# A nanobody against the HEPN domain-containing protein of *Campylobacter concisus*

Target, HEPN domain-containing protein: MKEEELKKFHKDIFELNNAIKELSANPDSKPETINYLTKFIVLQMSGYIDKYIIYLISEFCDRKLETEEAKKFISSHTEKLTNMKSENIKSLFKKFNANWIKNISEHQWISLDEIVKTRHNVAHCKDTDIRLADYMDHFEKTVHTLKIIKNNMI

Starting nanobody (VHH): QVQLVESGGGVVQPGRSLRLSCAASGSTLLIYRMGWYRQAPGKQRELVASITSELGYTNYADSVKGRFTISRDNSKNTMYLQMNSLKPEDTAVYYCYAKSLPTPSSRSKEDSNYWGQGTQVTVSS

Computed backbone of the complex, before any changes:
């Protein structure tokens, strides 16, 4: 995932949040449409998390690895990462360097896990009560956590 | 620990504008949301506007939509509230607030909320 693709993905999530808020304020809007879009934004948040992690590894490899064979090996094992919950993320980064996930509280990991858990429930057609504001908070905390990891990888 | 300092309040005529500022200092790297609340005499404190740190998502109270704009300059750790077309009903003490992730060394595992001291905005003829 290139940085420009992440910026576009972020912008799309931001625009979707605004659209849901506008529809919610309109008394003519169908509740099922709002419910559908709210489920969809959580799927997008989870996808963004996965792509951000792939971006972090790819960016590190481009800066630090000298051989194309090593870059290709790591890329082939990371490019299809999906549904990365906290335990998967911790395990992955510990294989590189445990210091990359330092200074991250359990509360931050729980916020990430709420997004991934709810994405799982939506994908398996389970009834899920989603409050948009709560998940925007979880998402912002999670993006901030990923930024901390990025800063640790320098 | 985070400290918040408001400025920009004052007395203005209806239809005029004011710009509030909130400077954050201390452990600001963990702040993930900032915003403004206001409290008019005899009323409960109400949300006016908020903005998220990394993604820039904004939220506004219905009473201020289209008139007020929240923004943030992350390089200065400063948040702004541009208040246009002010009405007497906007008269209140305006409080800056911030939500912060707990520090890894903190005994608390819950978010911290920080408040400024407040700045008075008075809209009268």
């Amino acid at each position: 995932m290139k940085e420009e693709e992440l910026k576009k993905f972020h912008k799309d999530i931001f625009e979707l949040n605004n659209a849901i808020k506008e529809l919610s304020a309109n008394p003519d809007s169908k509740p099922e449409t709002i419910n559908y879009l709210t489920k969809f934004i959580v799927l997008q948040m989870s996808g963004y998390i996965d792509k951000y992690i792939i971006y972090l590894i790819s960016e590190f490899c481009d800066r630090k690895l000298e051989t194309e064979e090593a870059k290709k090996f790591i890329s082939s094992h990371t490019e299809k990462l999906t549904n990365m919950k906290s335990e998967n993320i911790k395990s992955l980064f510990k294989k590189f360097n445990a210091n990359w996930i330092k200074n991250i509280s359990e509360h931050q990991w729980i916020s990430l896990d709420e997004i991934v858990k709810t994405r799982h429930n939506v994908a398996h057609c389970k009834d899920t009560d989603i409050r948009l504001a709560d998940y925007m908070d979880h998402f912002e905390k999670t993006v901030h956590t990923l930024k901390i990891i990025k800063n640790n990888m320098i | 620990q985070v400290q918040l300092v408001e400025s920009g309040g004052g007395v203005v005529q209806p239809g005029r504008s004011l710009r509030l500022s909130c400077a954050a200092s201390g452990s600001t790297l963990l702040i993930y949301r900032m915003g403004w609340y206001r409290q008019a005499p005899g009323k409960q404190r109400e949300l006016v506007a908020s903005i998220t740190s990394e993604l820039g998502y904004t939220n506004y109270a219905d009473s201020v939509k289209g008139r007020f704009t929240i923004s943030r300059d992350n390089s200065k750790n400063t948040m702004y509230l541009q208040m246009n077309s002010l009405k007497p009903e906007d008269t209140a003490v305006y409080y800056c607030y911030a939500k912060s992730l707990p520090t890894p060394s903190s005994r608390s595992k819950e978010d911290s909320n920080y408040w400024g001291q407040g700045t008075q905005v008075t809209v009268s003829s």

Every structure and every outcome described here is a computed prediction, not a laboratory measurement; residues are numbered sequentially along each chain.

## Binder positions 32 and 52, facing E140

The first design carries the replacement Y32D, in CDR1. Its predicted affinity is lower than that of the starting design, which stays the baseline. In the baseline, the binder's Y32 lays its ring against the target's E140 and K141. With D32 the model finds no placement it can trust, so no new contacts can be read. A likely reason is that aspartate gives up the aromatic surface and brings a negative charge towards E140, which is also negative.

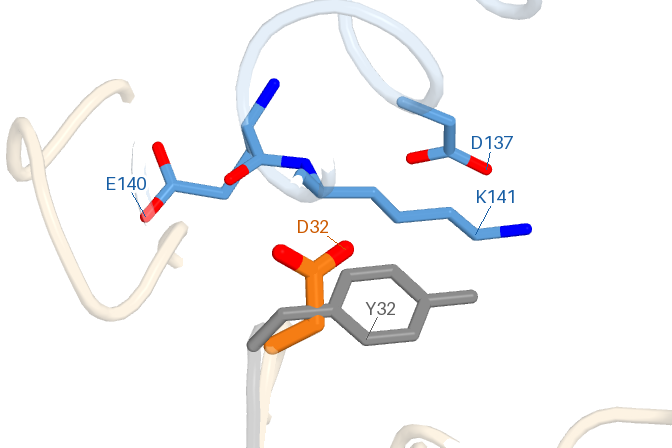
Close-up of Y32D laid onto the baseline pose, with the old side chain in gray, the new one in orange and the target's D137, E140 and K141 in blue. These views use one predicted model apiece and draw its polar contacts as dashes; the text follows the consensus of the predictions, so the two can differ.

Next comes T52R, in CDR2. Predicted affinity falls, and the baseline is kept. The binder's T52 hydrogen-bonds to the target's E140 and packs against it. Arginine has the charge to attract E140, yet the modelled complex has no dependable pose. Opposite charge alone is evidently not enough here, and the contacts do not show why.

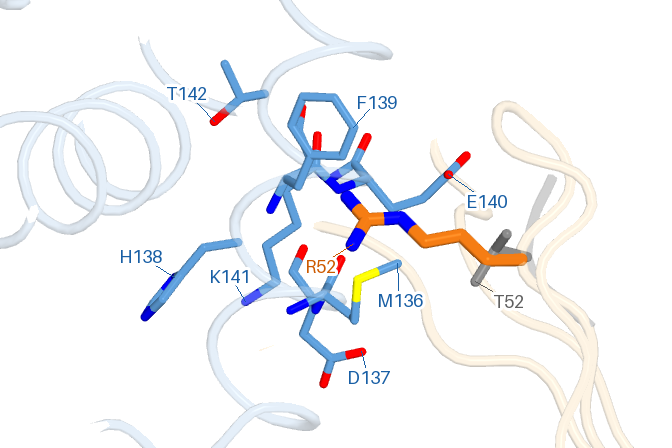
Close-up of T52R laid onto the baseline pose, with target residues M136 to T142 drawn.

## The outer positions: 57, 104, 58 and 29

The next design makes two replacements together, Y57D in CDR2 and P104K in CDR3. Predicted affinity is about the same, so neither is carried forward. In the baseline, Y57 packs on the target's I13, F14 and M136, and its side chain hydrogen-bonds to the backbone of F14. D57 keeps only the packing on M136, but gains a hydrogen bond to N17 and a salt bridge with K21. K104 rests on the target's N103, as P104 did. Nearby, the binder's L55 gains packing on F14 and M136 while losing a backbone hydrogen bond to H10 and its packing on V143. The new polar contacts may roughly pay for the lost aromatic ones, though with two changes at once the separate effects can't be told apart.

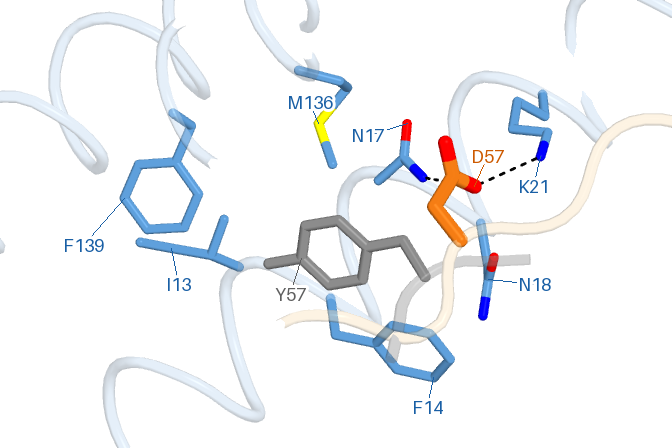
Close-up of Y57D, with target residues I13, F14, N17, N18, K21, M136 and F139 drawn.

T58F replaces the neighbouring CDR2 residue. Predicted affinity is lower, and the baseline stands. T58 contributes a hydrogen bond from its backbone to the target's K21, a bond that does not depend directly on the side chain. The model cannot place the F58 design with confidence. The larger aromatic group may simply be hard to fit, but the contacts don't settle it.

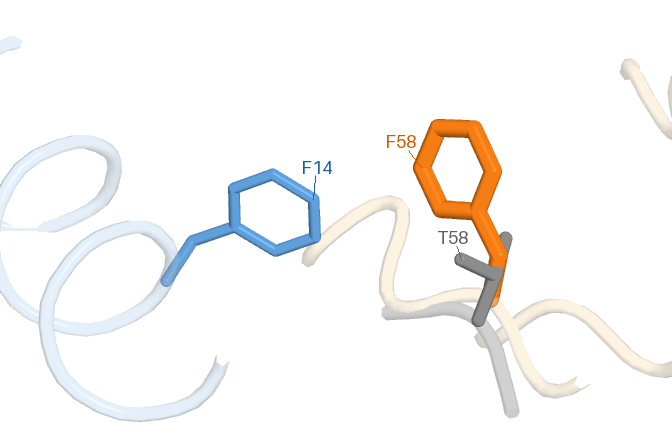
Close-up of T58F laid onto the baseline pose, with the target's F14 drawn.

L29N, in CDR1, leaves predicted affinity essentially unchanged, and it is not adopted. Residue 29 makes a backbone hydrogen bond to the target's H144, and N29 makes the same one. Some contacts disappear elsewhere: L55 loses its backbone bond to H10 and its packing on F139, and Y57 no longer packs on M136. The near-tie is plausible because the contact at position 29 comes from the backbone, which both residues share.

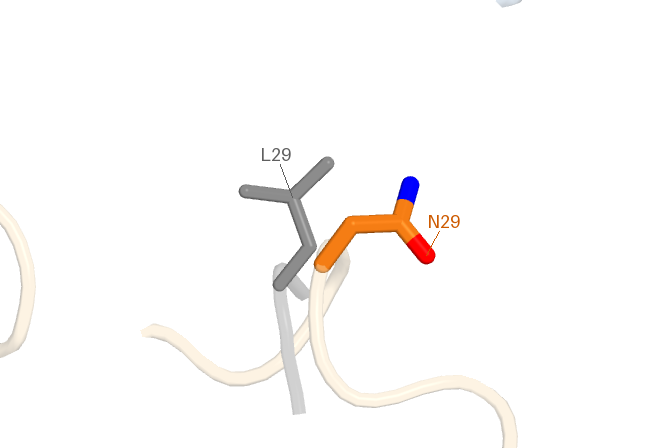
Close-up of L29N, where no target residue is close enough to be drawn.

## The tip of CDR2: positions 54 and 53

The design with E54Y has lower predicted affinity, so E54 stays in the baseline. This glutamate is busy. Its side chain forms a salt bridge with the target's K147 and a hydrogen bond to H144, and the residue packs on E140, V143, H144 and K147. Its backbone also hydrogen-bonds to E140. With Y54, no reliable pose emerges. Tyrosine is bulkier and carries no charge to pair with K147, which probably counts against it.

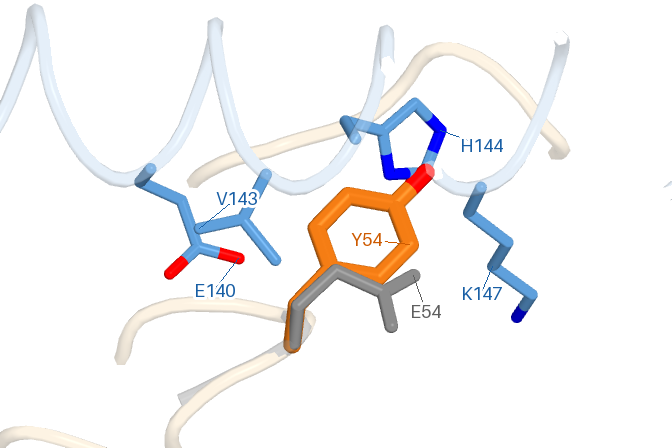
Close-up of E54Y laid onto the baseline pose, with target residues E140, V143, H144 and K147 drawn.

E54K tests the opposite charge at the same position. Here too predicted affinity falls, and the baseline does not move. The same set of E54 contacts is at stake, and again the model offers no firm placement. Lysine would set one positive charge near another, the target's K147, so repulsion is the likely problem.

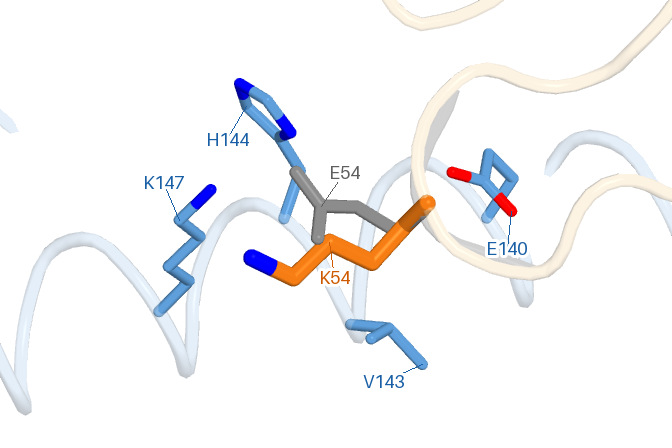
Close-up of E54K laid onto the baseline pose, with target residues E140, V143, H144 and K147 drawn.

One residue earlier in CDR2, S53I changes a small polar side chain into a greasy one. Predicted affinity rises, and I53 joins the baseline. The listed contact is identical before and after: a backbone hydrogen bond from residue 53 to the target's E140. The contacts therefore do not account for the gain.

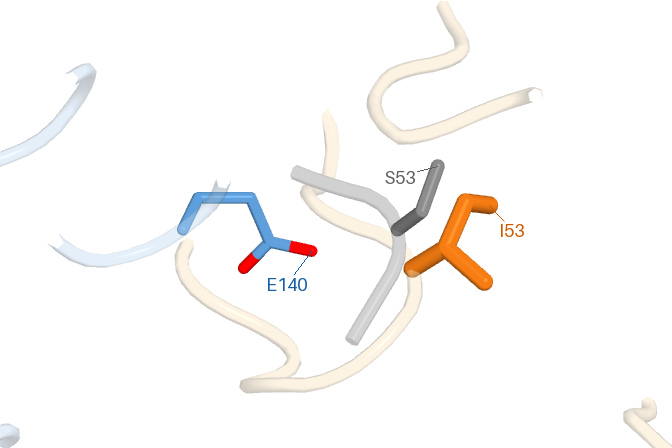
Close-up of S53I, with the target's E140 drawn.

## Binder positions 30 and 33 in CDR1

L30Y is built on that new baseline. Predicted affinity is higher again, and Y30 is carried forward. L30 only brushes the target's H144 and I148, whereas Y30 packs properly on I148. Next to it, the binder's I31 gains a backbone hydrogen bond to H144, while the binder's P104 loses its packing on the target's I104. The larger aromatic side chain probably helps by covering more of the nonpolar I148.

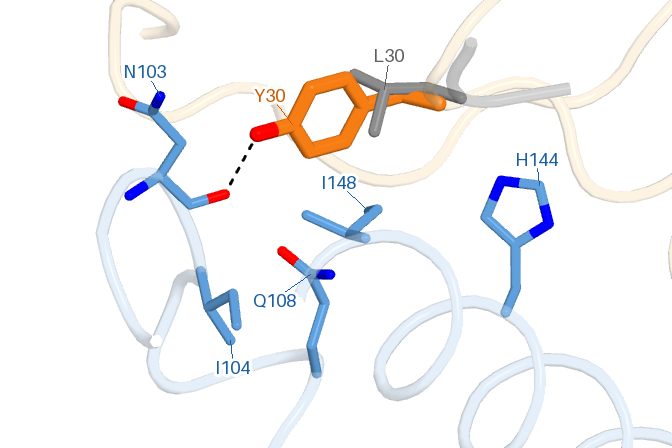
Close-up of L30Y, with target residues N103, I104, Q108, H144 and I148 drawn.

Y30T then puts a small side chain at the same position. Predicted affinity falls sharply, and Y30 stays. T30 loses the packing on I148 and makes only a glancing contact with H144. Y57 picks up packing on the target's H10, which evidently does not compensate. Threonine is probably too small to replace the tyrosine's surface, although the loss of one contact seems modest for so large a drop.

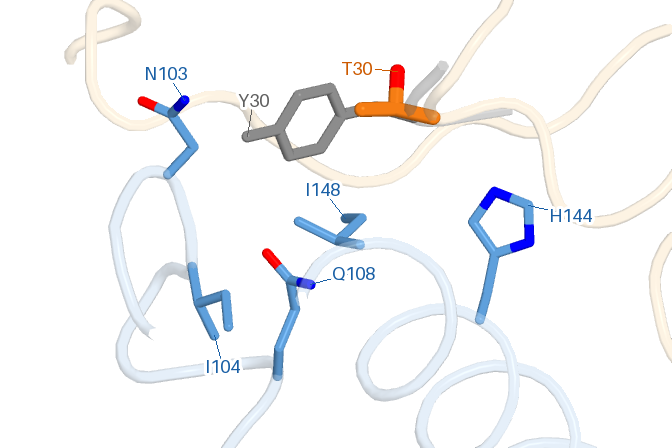
Close-up of Y30T, with target residues N103, I104, Q108, H144 and I148 drawn.

R33F removes a charge from CDR1. Predicted affinity is far lower, and the baseline keeps R33. That arginine forms a salt bridge with the target's D137. Phenylalanine cannot form one, and the modelled complex loses any trustworthy pose. Leaving D137 without its positive partner is the likely cost.

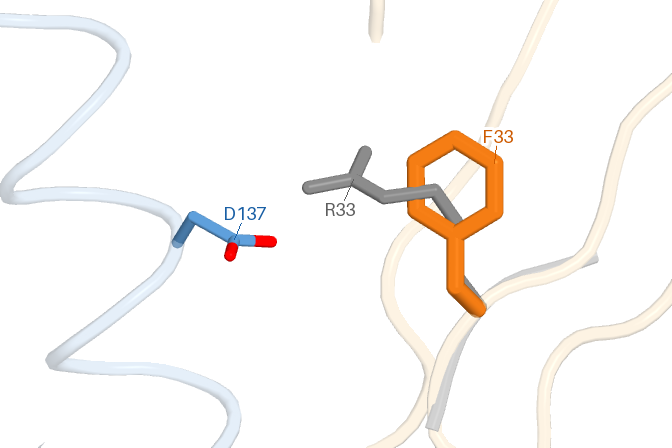
Close-up of R33F laid onto the baseline pose, with the target's D137 drawn.

## Positions 52, 32 and 104 along the D137 to K141 stretch

T52Y returns to a position seen earlier as T52R. Predicted affinity rises, and Y52 enters the baseline. Where T52 touches and hydrogen-bonds to E140 alone, Y52 packs on the target's M136, D137 and E140 and hydrogen-bonds to D137. Around it, E54 gains packing on E140, and Y57 gains packing on H10 and I13. In exchange, I31 loses its backbone bond to H144, Y32 its packing on H144, and L55 its packing on H10. Tyrosine plausibly suits this spot because it joins a broad aromatic surface to a polar group, without adding charge.

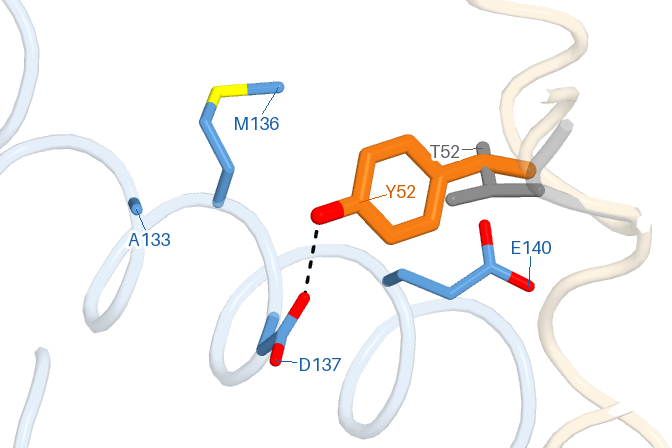
Close-up of T52Y, with target residues A133, M136, D137 and E140 drawn.

The following design pairs Y32F in CDR1 with P104Q in CDR3. Predicted affinity is higher, and both replacements are kept. F32 holds the packing on the target's E140 and K141 and extends it to D137. Q104 gives up P104's packing on N103 and I104, and merely grazes S105. Elsewhere, the binder's K99 gains a salt bridge with D137, and E54 gains a backbone hydrogen bond to K147, though its charge now lies close to that of E140. L29 loses its backbone bond to H144, and Y30 loses both its hydrogen bond to the backbone of N103 and its packing on I148. The wider aromatic contact and the extra salt bridge may explain the gain, but it cannot be assigned to either replacement.

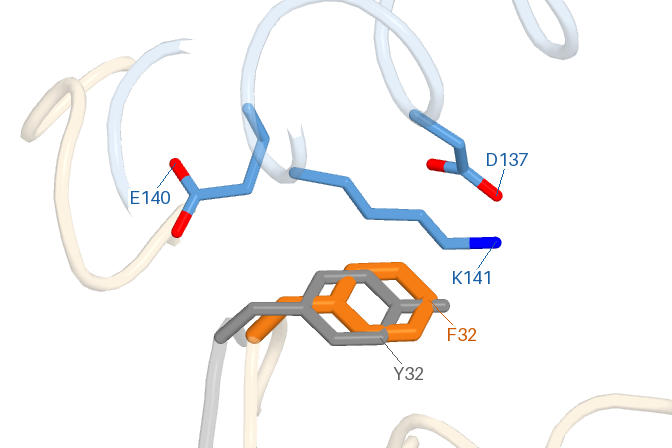
Close-up of Y32F, with target residues D137, E140 and K141 drawn.

Y52D swaps the new tyrosine for an acid. Predicted affinity drops steeply, and Y52 remains. The packing on M136, D137 and E140 and the hydrogen bond to D137 are all at risk, and the model gives no pose worth reading. Aspartate is small, and its negative charge would face two more on the target, D137 and E140, so repulsion is a reasonable inference.

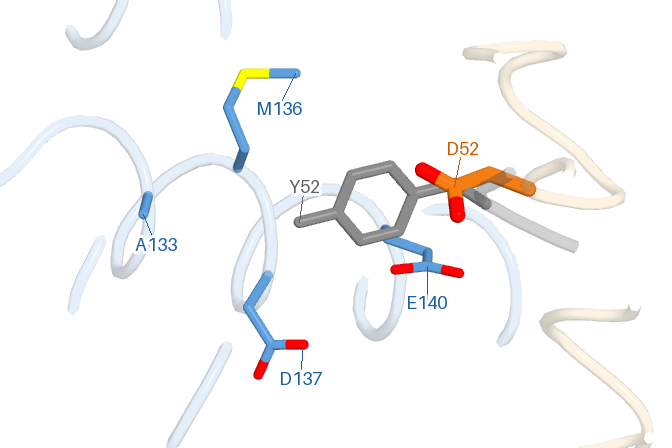
Close-up of Y52D, with target residues A133, M136, D137 and E140 drawn.

## Positions 107 and 54

R107S lies in CDR3. Predicted affinity barely changes, and the baseline keeps R107. Neither the arginine nor the serine holds a lasting contact with the target, which fits the flat result. Two contacts are lost at a distance, E54's backbone hydrogen bond to K147 and Y57's packing on F139, without a visible penalty.

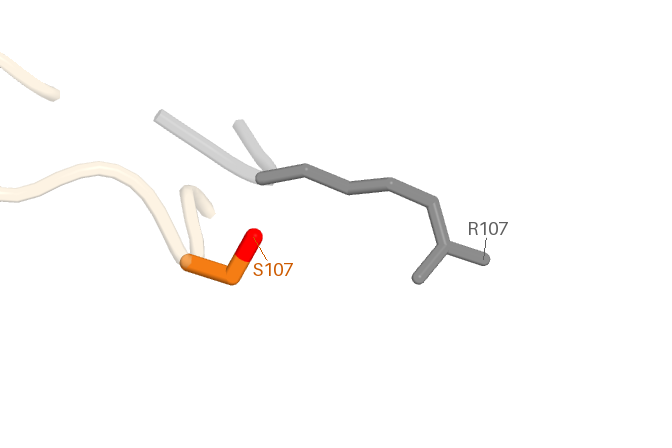
Close-up of R107S, where no target residue is close enough to be drawn.

E54S comes back to the tip of CDR2 with a small, neutral side chain. Predicted affinity stays about level, so the replacement is not adopted. S54 loses the salt bridge with K147, but also removes the negative charge that sat close to E140. It keeps the backbone hydrogen bonds to E140 and K147, hydrogen-bonds to H144, and packs on V143, H144 and K147. L29 and Y30 gain packing on I148, and L29 regains its backbone bond to H144. Against that, F32 loses D137, I53 its backbone bond to E140, and Y57 its packing on F139. Losing an attraction and a repulsion together may leave the balance nearly even.

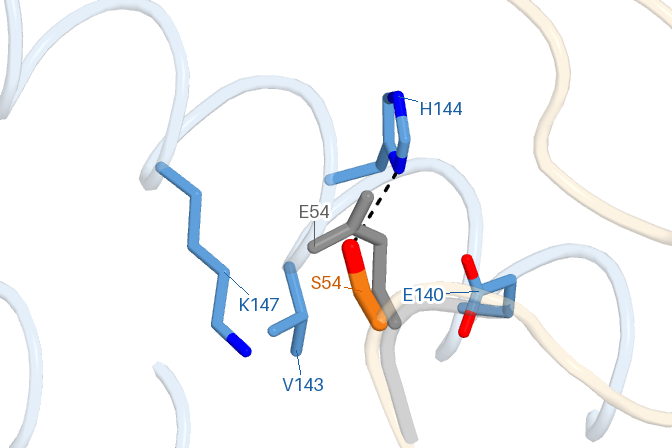
Close-up of E54S, with target residues E140, V143, H144 and K147 drawn.

E54R places a long, positive side chain at the same position. Predicted affinity is far lower, and E54 stays. The salt bridge with K147 cannot survive this change, and no confident arrangement replaces it. As with lysine, a positive charge facing K147 is the probable fault, even though E140 is close by.

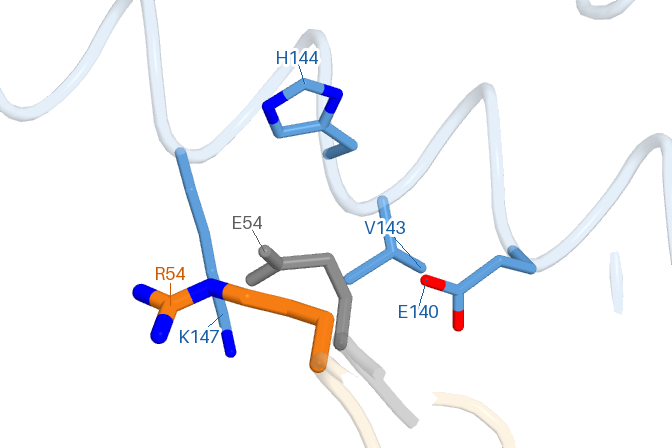
Close-up of E54R laid onto the baseline pose, with target residues E140, V143, H144 and K147 drawn.

## The complete interface

The best design of the run is the baseline that now stands, with L30Y, Y32F, T52Y, S53I and P104Q. Its predicted affinity is far higher than that of the starting design, and its modelled interface is confident.

Final design: QVQLVESGGGVVQPGRSLRLSCAASGSTLYIFRMGWYRQAPGKQRELVASIYIELGYTNYADSVKGRFTISRDNSKNTMYLQMNSLKPEDTAVYYCYAKSLPTQSSRSKEDSNYWGQGTQVTVSS

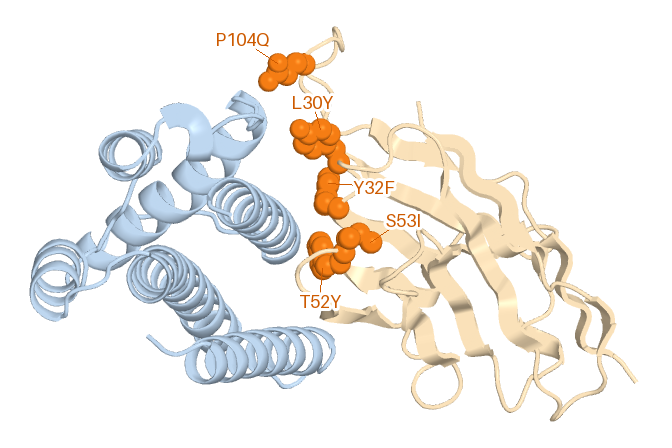
The whole final complex, with the target in pale blue, the binder in pale orange and the side chains that differ from the start as orange spheres.

## What this target wants from a binder

The predictions favor a binder that covers the target's D137, E140 and K141 with aromatic side chains while answering their charges. Position 52 does best with tyrosine; arginine and aspartate both lower predicted affinity. Position 32 also appears to want an aromatic ring and not an acid, though phenylalanine's advantage over tyrosine is uncertain because it arrived with P104Q. Position 33 needs a positive charge for D137, judging by the one replacement tried.

At position 54, glutamate and serine are predicted to serve about equally well, while lysine, arginine and tyrosine do not. The rule there is to avoid positive charge or bulk near K147, not to insist on the salt bridge. Position 30 favors tyrosine over leucine and, by a wide margin, over threonine. Its packing on I148 is absent from the final model, however, so that contact can't be the whole story. Isoleucine is favored at 53 for reasons the contacts do not reveal.

Elsewhere there is more freedom. Positions 29 and 107 each tolerate the one polar replacement tried, and Y57D with P104K costs little as a pair. Position 58 is less forgiving, and a bulky aromatic is best avoided there.